# A nanobody against mouse Ly6G, one side chain at a time

Let's begin with an isoleucine. It sits on a loop of our target, the UPAR/Ly6 domain of mouse lymphocyte antigen 6G, and our nanobody surrounds it with side chains from both CDR3 and the framework.

The target: LECYNCIGVPPETSCNTTTCPFSDGFCVALEIEVIVDSHRSKVKSNLCLPICPTTLDNTEITGNAVNVKTYCCKEDLCNAAVPTGGSSWTMA

The starting nanobody: QLQLVESGGGLVQAGGSMRLSCAASRNIELFFVGWHRQAPGKQRELVAKIIFEFPSYADSVKGRFTISRDNTKNTVYLQMNSLKVEDTAVYYCAAHDLVWNNDYWGQGTQVTVSS

Predicted structure:
Amino acid sequence: LECYNCIGVPPETSCNTTTCPFSDGFCVALEIEVIVDSHRSKVKSNLCLPICPTTLDNTEITGNAVNVKTYCCKEDLCNAAVPTGGSSWTMA
Amino acid sequence: QLQLVESGGGLVQAGGSMRLSCAASRNIELFFVGWHRQAPGKQRELVAKIIFEFPSYADSVKGRFTISRDNTKNTVYLQMNSLKVEDTAVYYCAAHDLVWNNDYWGQGTQVTVSS
Repeated sequence: LECYNCIGVPPETSCNTTTCPFSDGFCVALEIEVIVDSHRSKVKSNLCLPICPTTLDNTEITGNAVNVKTYCCKEDLCNAAVPTGGSSWTMA
Repeated sequence: QLQLVESGGGLVQAGGSMRLSCAASRNIELFFVGWHRQAPGKQRELVAKIIFEFPSYADSVKGRFTISRDNTKNTVYLQMNSLKVEDTAVYYCAAHDLVWNNDYWGQGTQVTVSS
């Protein structure tokens, strides 16, 4: 399984590829909106993970400072971006 | 799992500087990390957090404290400048795992600012 691989980069970044080290892993796309003093910054992460991450619940550590969208897939290079349409969630 | 160990605390005069370190037992690149503090008789409060490369600060410490991290050393730092007596507290490192959605807390380090 080949995945795009980059962490915490601007959403339009073209990321390198990597061979997923997990035999039953996922290519994952994370879109993270960071909210600081009413300013919003978006970053993305593309990676191979052994599981598909669940929706982030706000915690004492994160507060209301982040919104996370997650997309998981099992085809080569399928994780370039979270699909358009806003709040869509994808199961493996 | 993840273990967090704080260090660098101690006694410092008002106006002084101190640097706290939070050493993690494994890579924390996919963790959100924060520093919290608790003064005697008060509720624990978030002081600073870092989400990837985006720091955020409580109003009471803006311009005086700087959070940073070194992913190659699995370590998060809190640089504290222009320290005030009101900054006296136990400082805790805390991390949130984006993959497994779990929280982890250190044991804390005492910071005491004398006038």

Numbering runs sequentially along each chain, not by an antibody scheme, so that isoleucine is Ile61. Elsewhere, the nanobody's CDR1 and CDR2 lie against largely hydrophobic target strands. Every structure and change in binding here is a computer prediction, with nothing measured at the bench. Each edit is made on the best sequence so far, which we'll call the working design.

## 1. D103N

We start in CDR3 with D103N, which is expected to hurt. The amide touches target Ile61 just as the acid does, but the salt bridge from binder Arg44 to target Glu60 disappears, as do CDR2 contacts with target Val34 and Val43. The cost may therefore be indirect. We keep the starting design.

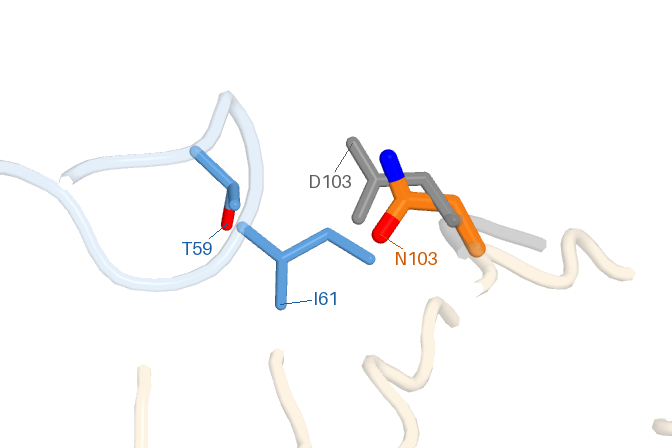
D103N, with the old side chain in gray, the new one in orange, and target Thr59 and Ile61 in blue. Each close-up shows one of several predicted models, with close polar atoms joined by dashes; the text follows the consensus of the predictions, so the two can differ.

## 2. W100F

With W100F, also in CDR3, predicted affinity is about the same. Either ring rests against target Ile51, so the smaller one seems sufficient here, although binder Trp105 loses touch with target Glu60. Tryptophan stays.

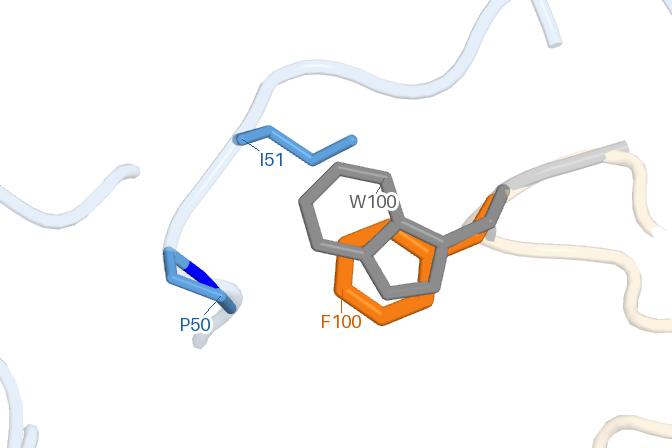
W100F beside target Pro50 and Ile51.

## 3. P55T

Now take P55T in CDR2: predicted affinity is much higher. Proline and threonine both merely graze target Val36, so local contacts don't explain it. Farther away, binder Phe32 picks up target Ile61 and Ala65, and binder Trp100 reaches target Leu49, while binder Ile51 leaves target Val66 and binder Lys62 loses its salt bridge to target Asp37. Perhaps removing proline's backbone constraint lets the nanobody settle differently. This becomes the working design.

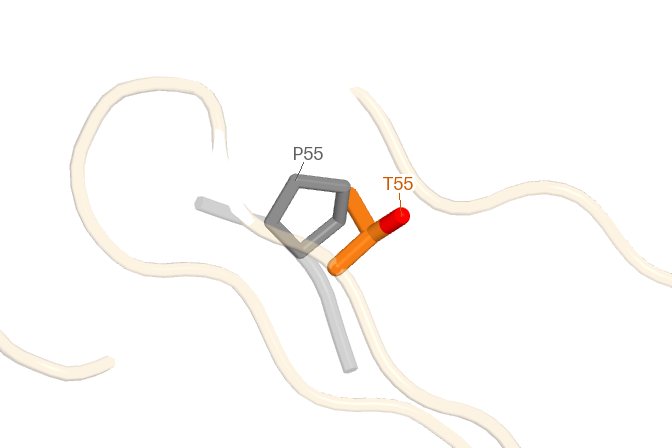
P55T, with no target residue near enough to be drawn.

## 4. F52H

F52H, in the same loop, is expected to hurt badly. Phenylalanine nestles against target Gly8, Ile32 and Val43; with histidine, the nanobody cannot be placed reliably. A more polar ring plausibly suits this greasy patch poorly, and we leave the edit behind.

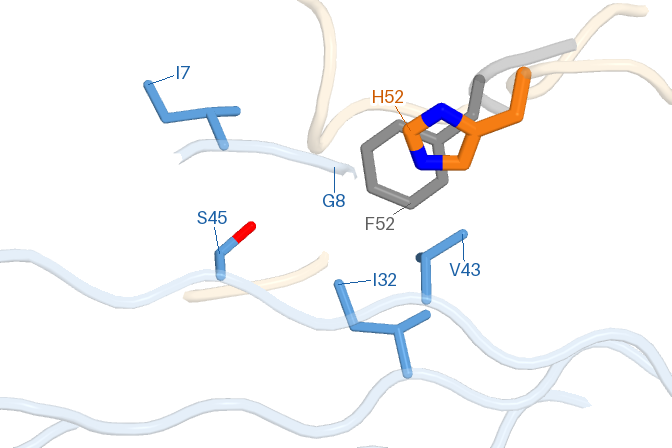
F52H among target Ile7, Gly8, Ile32, Val43 and Ser45.

## 5. D103N

On the Thr55 background, D103N leaves predicted affinity essentially unchanged. The aspartate here hydrogen-bonds to target Thr59. Asparagine gives that up but still touches target Ile61, and binder Arg44 again loses its salt bridge. New contacts, binder Leu30 with target Ser45 and binder Phe54 with target Val36, may compensate. The working design stands.

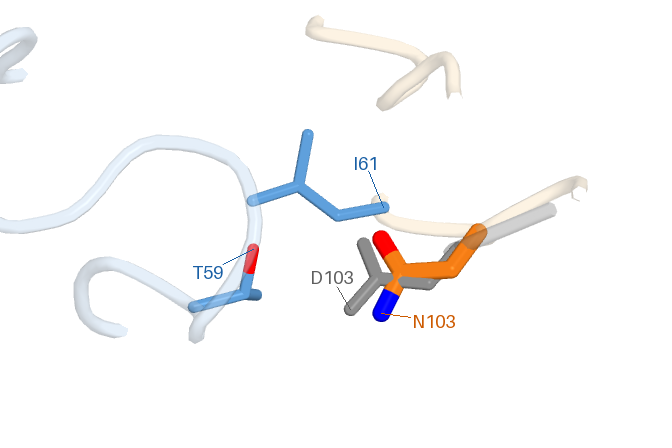
D103N near target Thr59 and Ile61.

## 6. E29S

Over in CDR1, E29S is expected to make little difference. Glutamate leans on target Ile7, whereas serine hardly reaches it, and binder Leu30 slips off target Leu47. The long acidic side chain apparently contributes little, but without a gain we retain it.

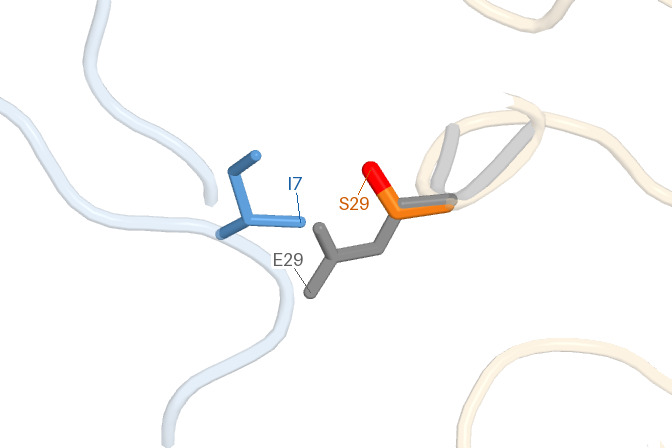
E29S next to target Ile7.

## 7. F52Y

For F52Y, predicted affinity is lower. Tyrosine makes a hydrogen bond to the backbone of target Gly8, but abandons phenylalanine's contacts with target Ile32 and Val43. Binder Leu30 also leaves target Leu47. Notice the trade: a new hydrogen bond seemingly fails to repay lost hydrophobic packing. Phenylalanine stays.

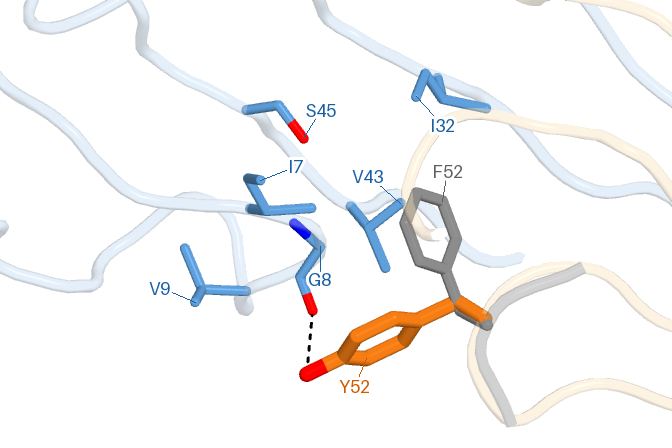
F52Y with target Ile7, Gly8, Val9, Ile32, Val43 and Ser45.

## 8. N101V

Back in CDR3, N101V is expected to hurt severely. Both side chains touch target Leu56, yet the nanobody shifts. Its Phe32 exchanges target Thr62 and Ala65 for Val34 and Asn64, and its Arg44 salt bridge breaks. Valine branches right beside the backbone and has no polar group, either of which might reshape the loop. We discard it.

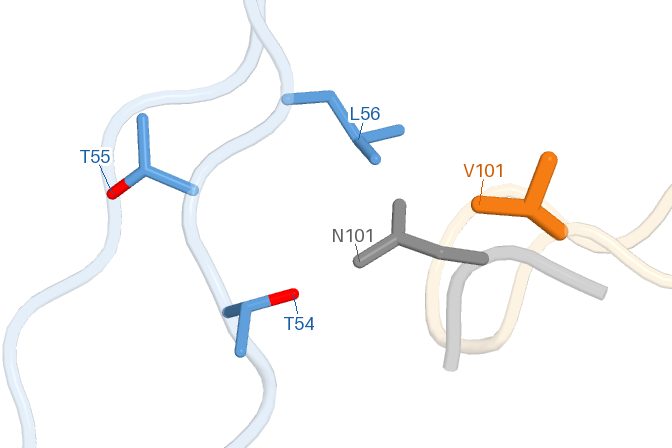
N101V alongside target Thr54, Thr55 and Leu56.

## 9. L30E

With L30E in the binder's CDR1, predicted affinity is much lower. Leucine spans target Ile7 and Leu47; glutamate keeps Ile7 and hydrogen-bonds to target Ser45, but lets go of Leu47. Despite new contacts elsewhere, binder Phe32 loses target Ile61 and Ala65. A charge is probably costly among these hydrophobic strand residues, so leucine remains.

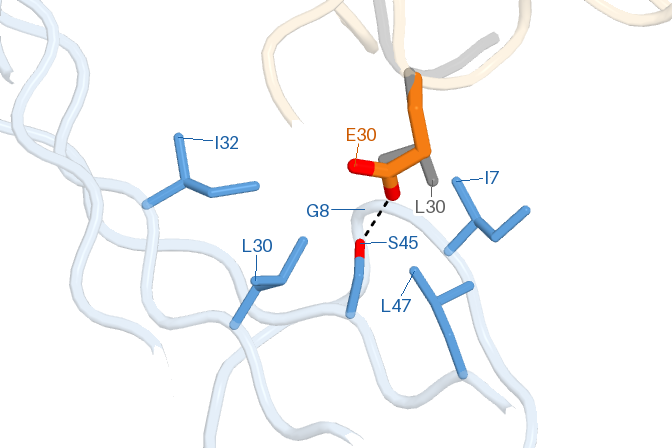
Binder edit L30E amid target Ile7, Gly8, Leu30, Ile32, Ser45 and Leu47.

## 10. W100F

We return to W100F, now with Thr55 present, and it is expected to hurt. In this working design, tryptophan covers target Leu49, Ile51 and Pro53. Phenylalanine misses Pro53, and binder Asp103 loses its hydrogen bond to target Thr59. The larger ring seems to matter once it has more surface to cover, and we keep it.

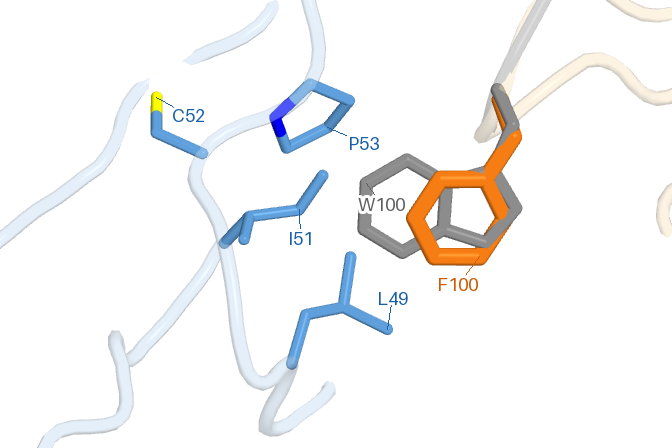
W100F against target Leu49, Ile51, Cys52 and Pro53.

## 11. F32P

Next is F32P in CDR1, and predicted affinity is far lower. Phenylalanine reaches target Ile61, Thr62, Ala65 and Val66, while proline manages only Thr62. Binder Lys49 and Ile51 gain contacts with that threonine, apparently a poor replacement for the ring. Proline may also strain the backbone. We drop the edit.

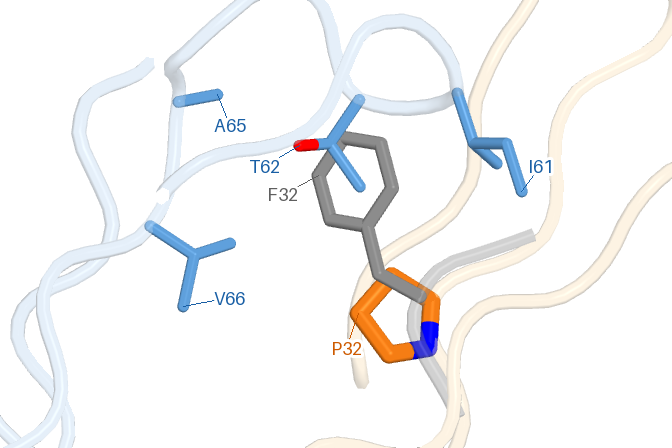
F32P facing target Ile61, Thr62, Ala65 and Val66.

## 12. D103F

D103F is expected to hurt a great deal. Where aspartate hydrogen-bonds to target Thr59 and touches Ile61, phenylalanine finds no lasting partner. The nanobody moves, and its Phe32 loses target Thr62 and Ala65. This suggests that a bulky nonpolar ring fits poorly beside the target loop. The working design is unchanged.

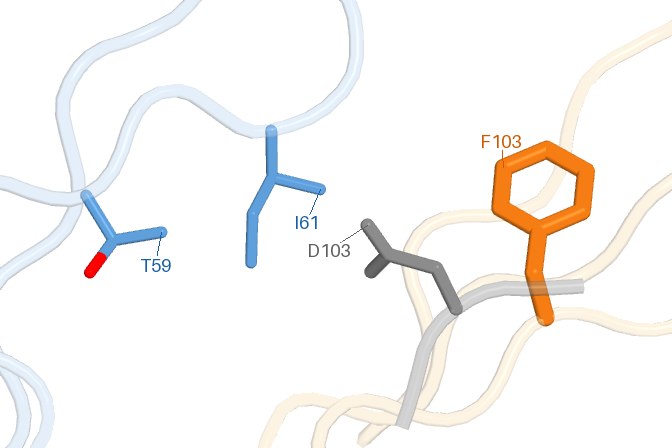
D103F beside target Thr59 and Ile61.

## 13. F54Y

In CDR2, F54Y leaves predicted affinity about level. Tyrosine retains target Val34 and Ser41, though not Val43. So a hydroxyl appears easier to accommodate here than at binder position 52. With nothing gained, we stay with phenylalanine.

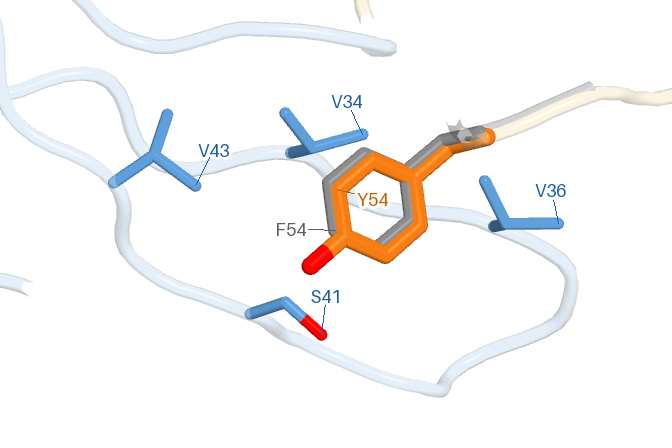
F54Y with target Val34, Val36, Ser41 and Val43.

## 14. N101H

N101H in CDR3 is expected to help. Asparagine touches only target Leu56. Histidine keeps that contact, adds target Thr55 and Val68, and hydrogen-bonds to the backbone of target Thr54. Unlike valine, it offers both a flat surface and polar atoms, which may suit this stretch of loop. We carry His101 forward with Thr55.

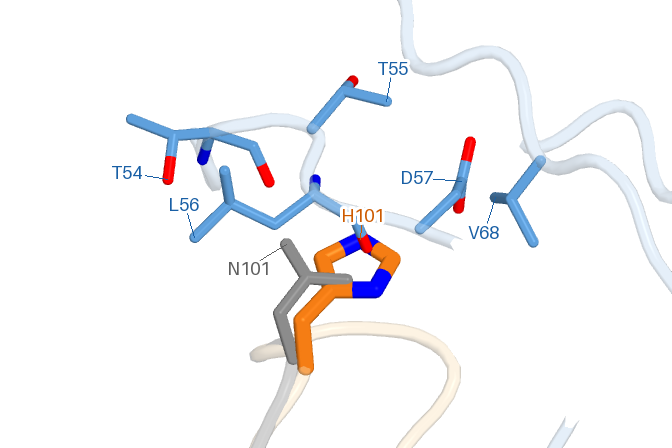
N101H among target Thr54, Thr55, Leu56, Asp57 and Val68.

## 15. D103N

With His101 in place we revisit D103N, and predicted affinity is slightly higher. Hydrogen bonding moves from target Thr59 to Asn58 and Glu60, while the Ile61 contact persists. A neutral amide can donate a hydrogen bond to a glutamate that aspartate would repel, which may just outweigh losing binder Arg44's salt bridge again. Asn103 joins the working design.

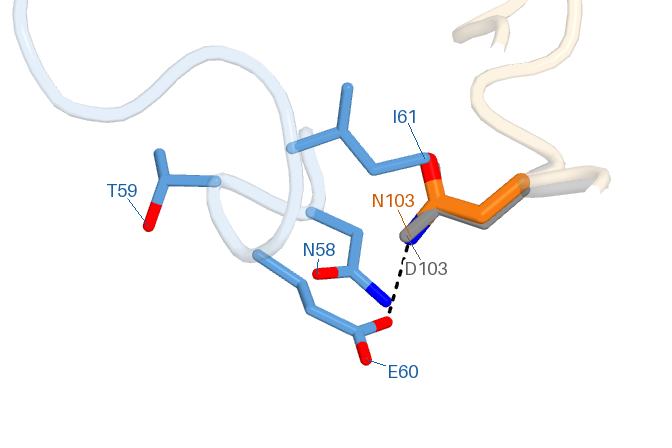
D103N alongside target Asn58, Thr59, Glu60 and Ile61.

## 16. F52A

For F52A, predicted affinity is much lower. A methyl group replaces the ring that meets target Gly8, Ile32 and Val43, and no trustworthy arrangement of the complex emerges. Taken with histidine and tyrosine, this suggests the patch needs a side chain both large and nonpolar. We retain phenylalanine.

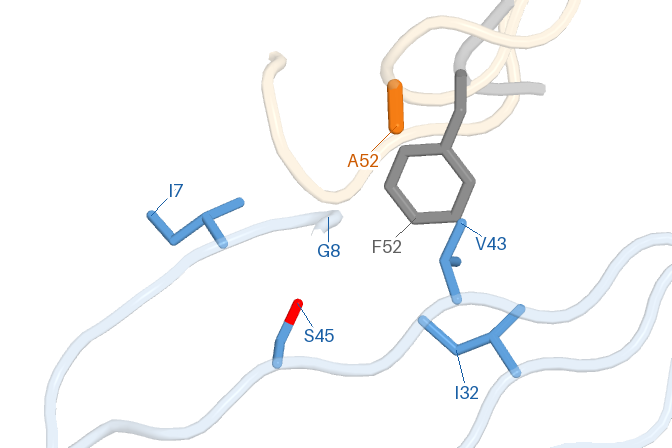
F52A amid target Ile7, Gly8, Ile32, Val43 and Ser45.

## 17. A94T

At the base of CDR3, A94T is expected to hurt. Both residues touch target Ile61, but the neighbors rearrange: binder His36 gains that isoleucine, binder Phe32 loses it, and binder Asn103 loses its hydrogen bond to target Glu60. Threonine's extra bulk may crowd this spot, so alanine stays.

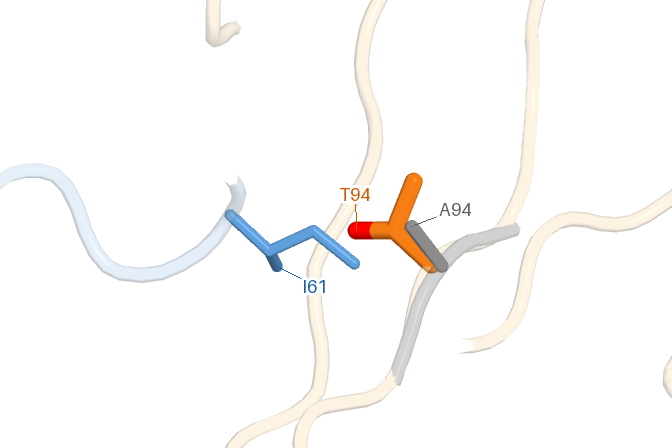
A94T next to target Ile61.

## What this target wants

The best design overall carries P55T, N101H and D103N. Its interface is confidently modelled, and its predicted affinity is much higher than at the start.

Its sequence: QLQLVESGGGLVQAGGSMRLSCAASRNIELFFVGWHRQAPGKQRELVAKIIFEFTSYADSVKGRFTISRDNTKNTVYLQMNSLKVEDTAVYYCAAHDLVWHNNYWGQGTQVTVSS

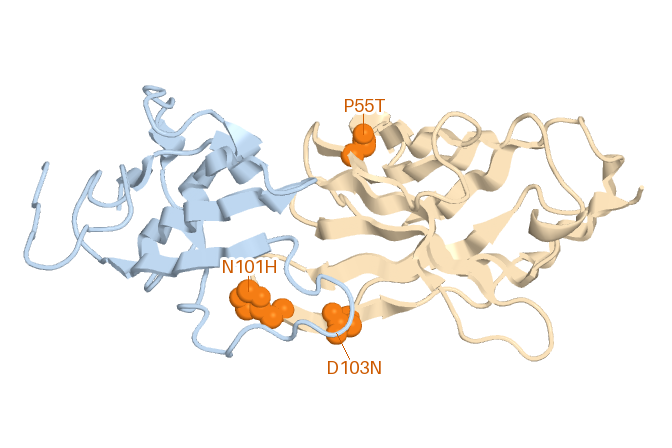
The final complex, with the target in pale blue, the binder in pale orange, and side chains changed from the start as orange spheres.

So what do the predictions favor? On the target's strands, they favor hydrophobic side chains: binder Phe52 against target Gly8, Ile32 and Val43, binder Leu30 against target Ile7 and Leu47, and the broad ring of binder Trp100 stretching from target Leu49 to the adjoining loop. Around target Ile61, they favor the binder's aromatic Phe32 and small Ala94.

Along the polar part of that loop, they favor hydrogen-bonding partners. Binder His101 ends up bonded to target Asp57, and binder Asn103 to target Asn58 and Glu60, although asparagine's slight advantage appears only after His101 arrives. Threonine is strongly preferred to proline at binder position 55, despite hardly meeting the target, while serine at 29 and tyrosine at 54 are tolerated.

On the binder, the predictions advise against shrinking or adding polarity at 52, an acid at 30, proline at 32, a smaller ring at 100, branching near the backbone at 94 or 101, and a bulky nonpolar ring at 103.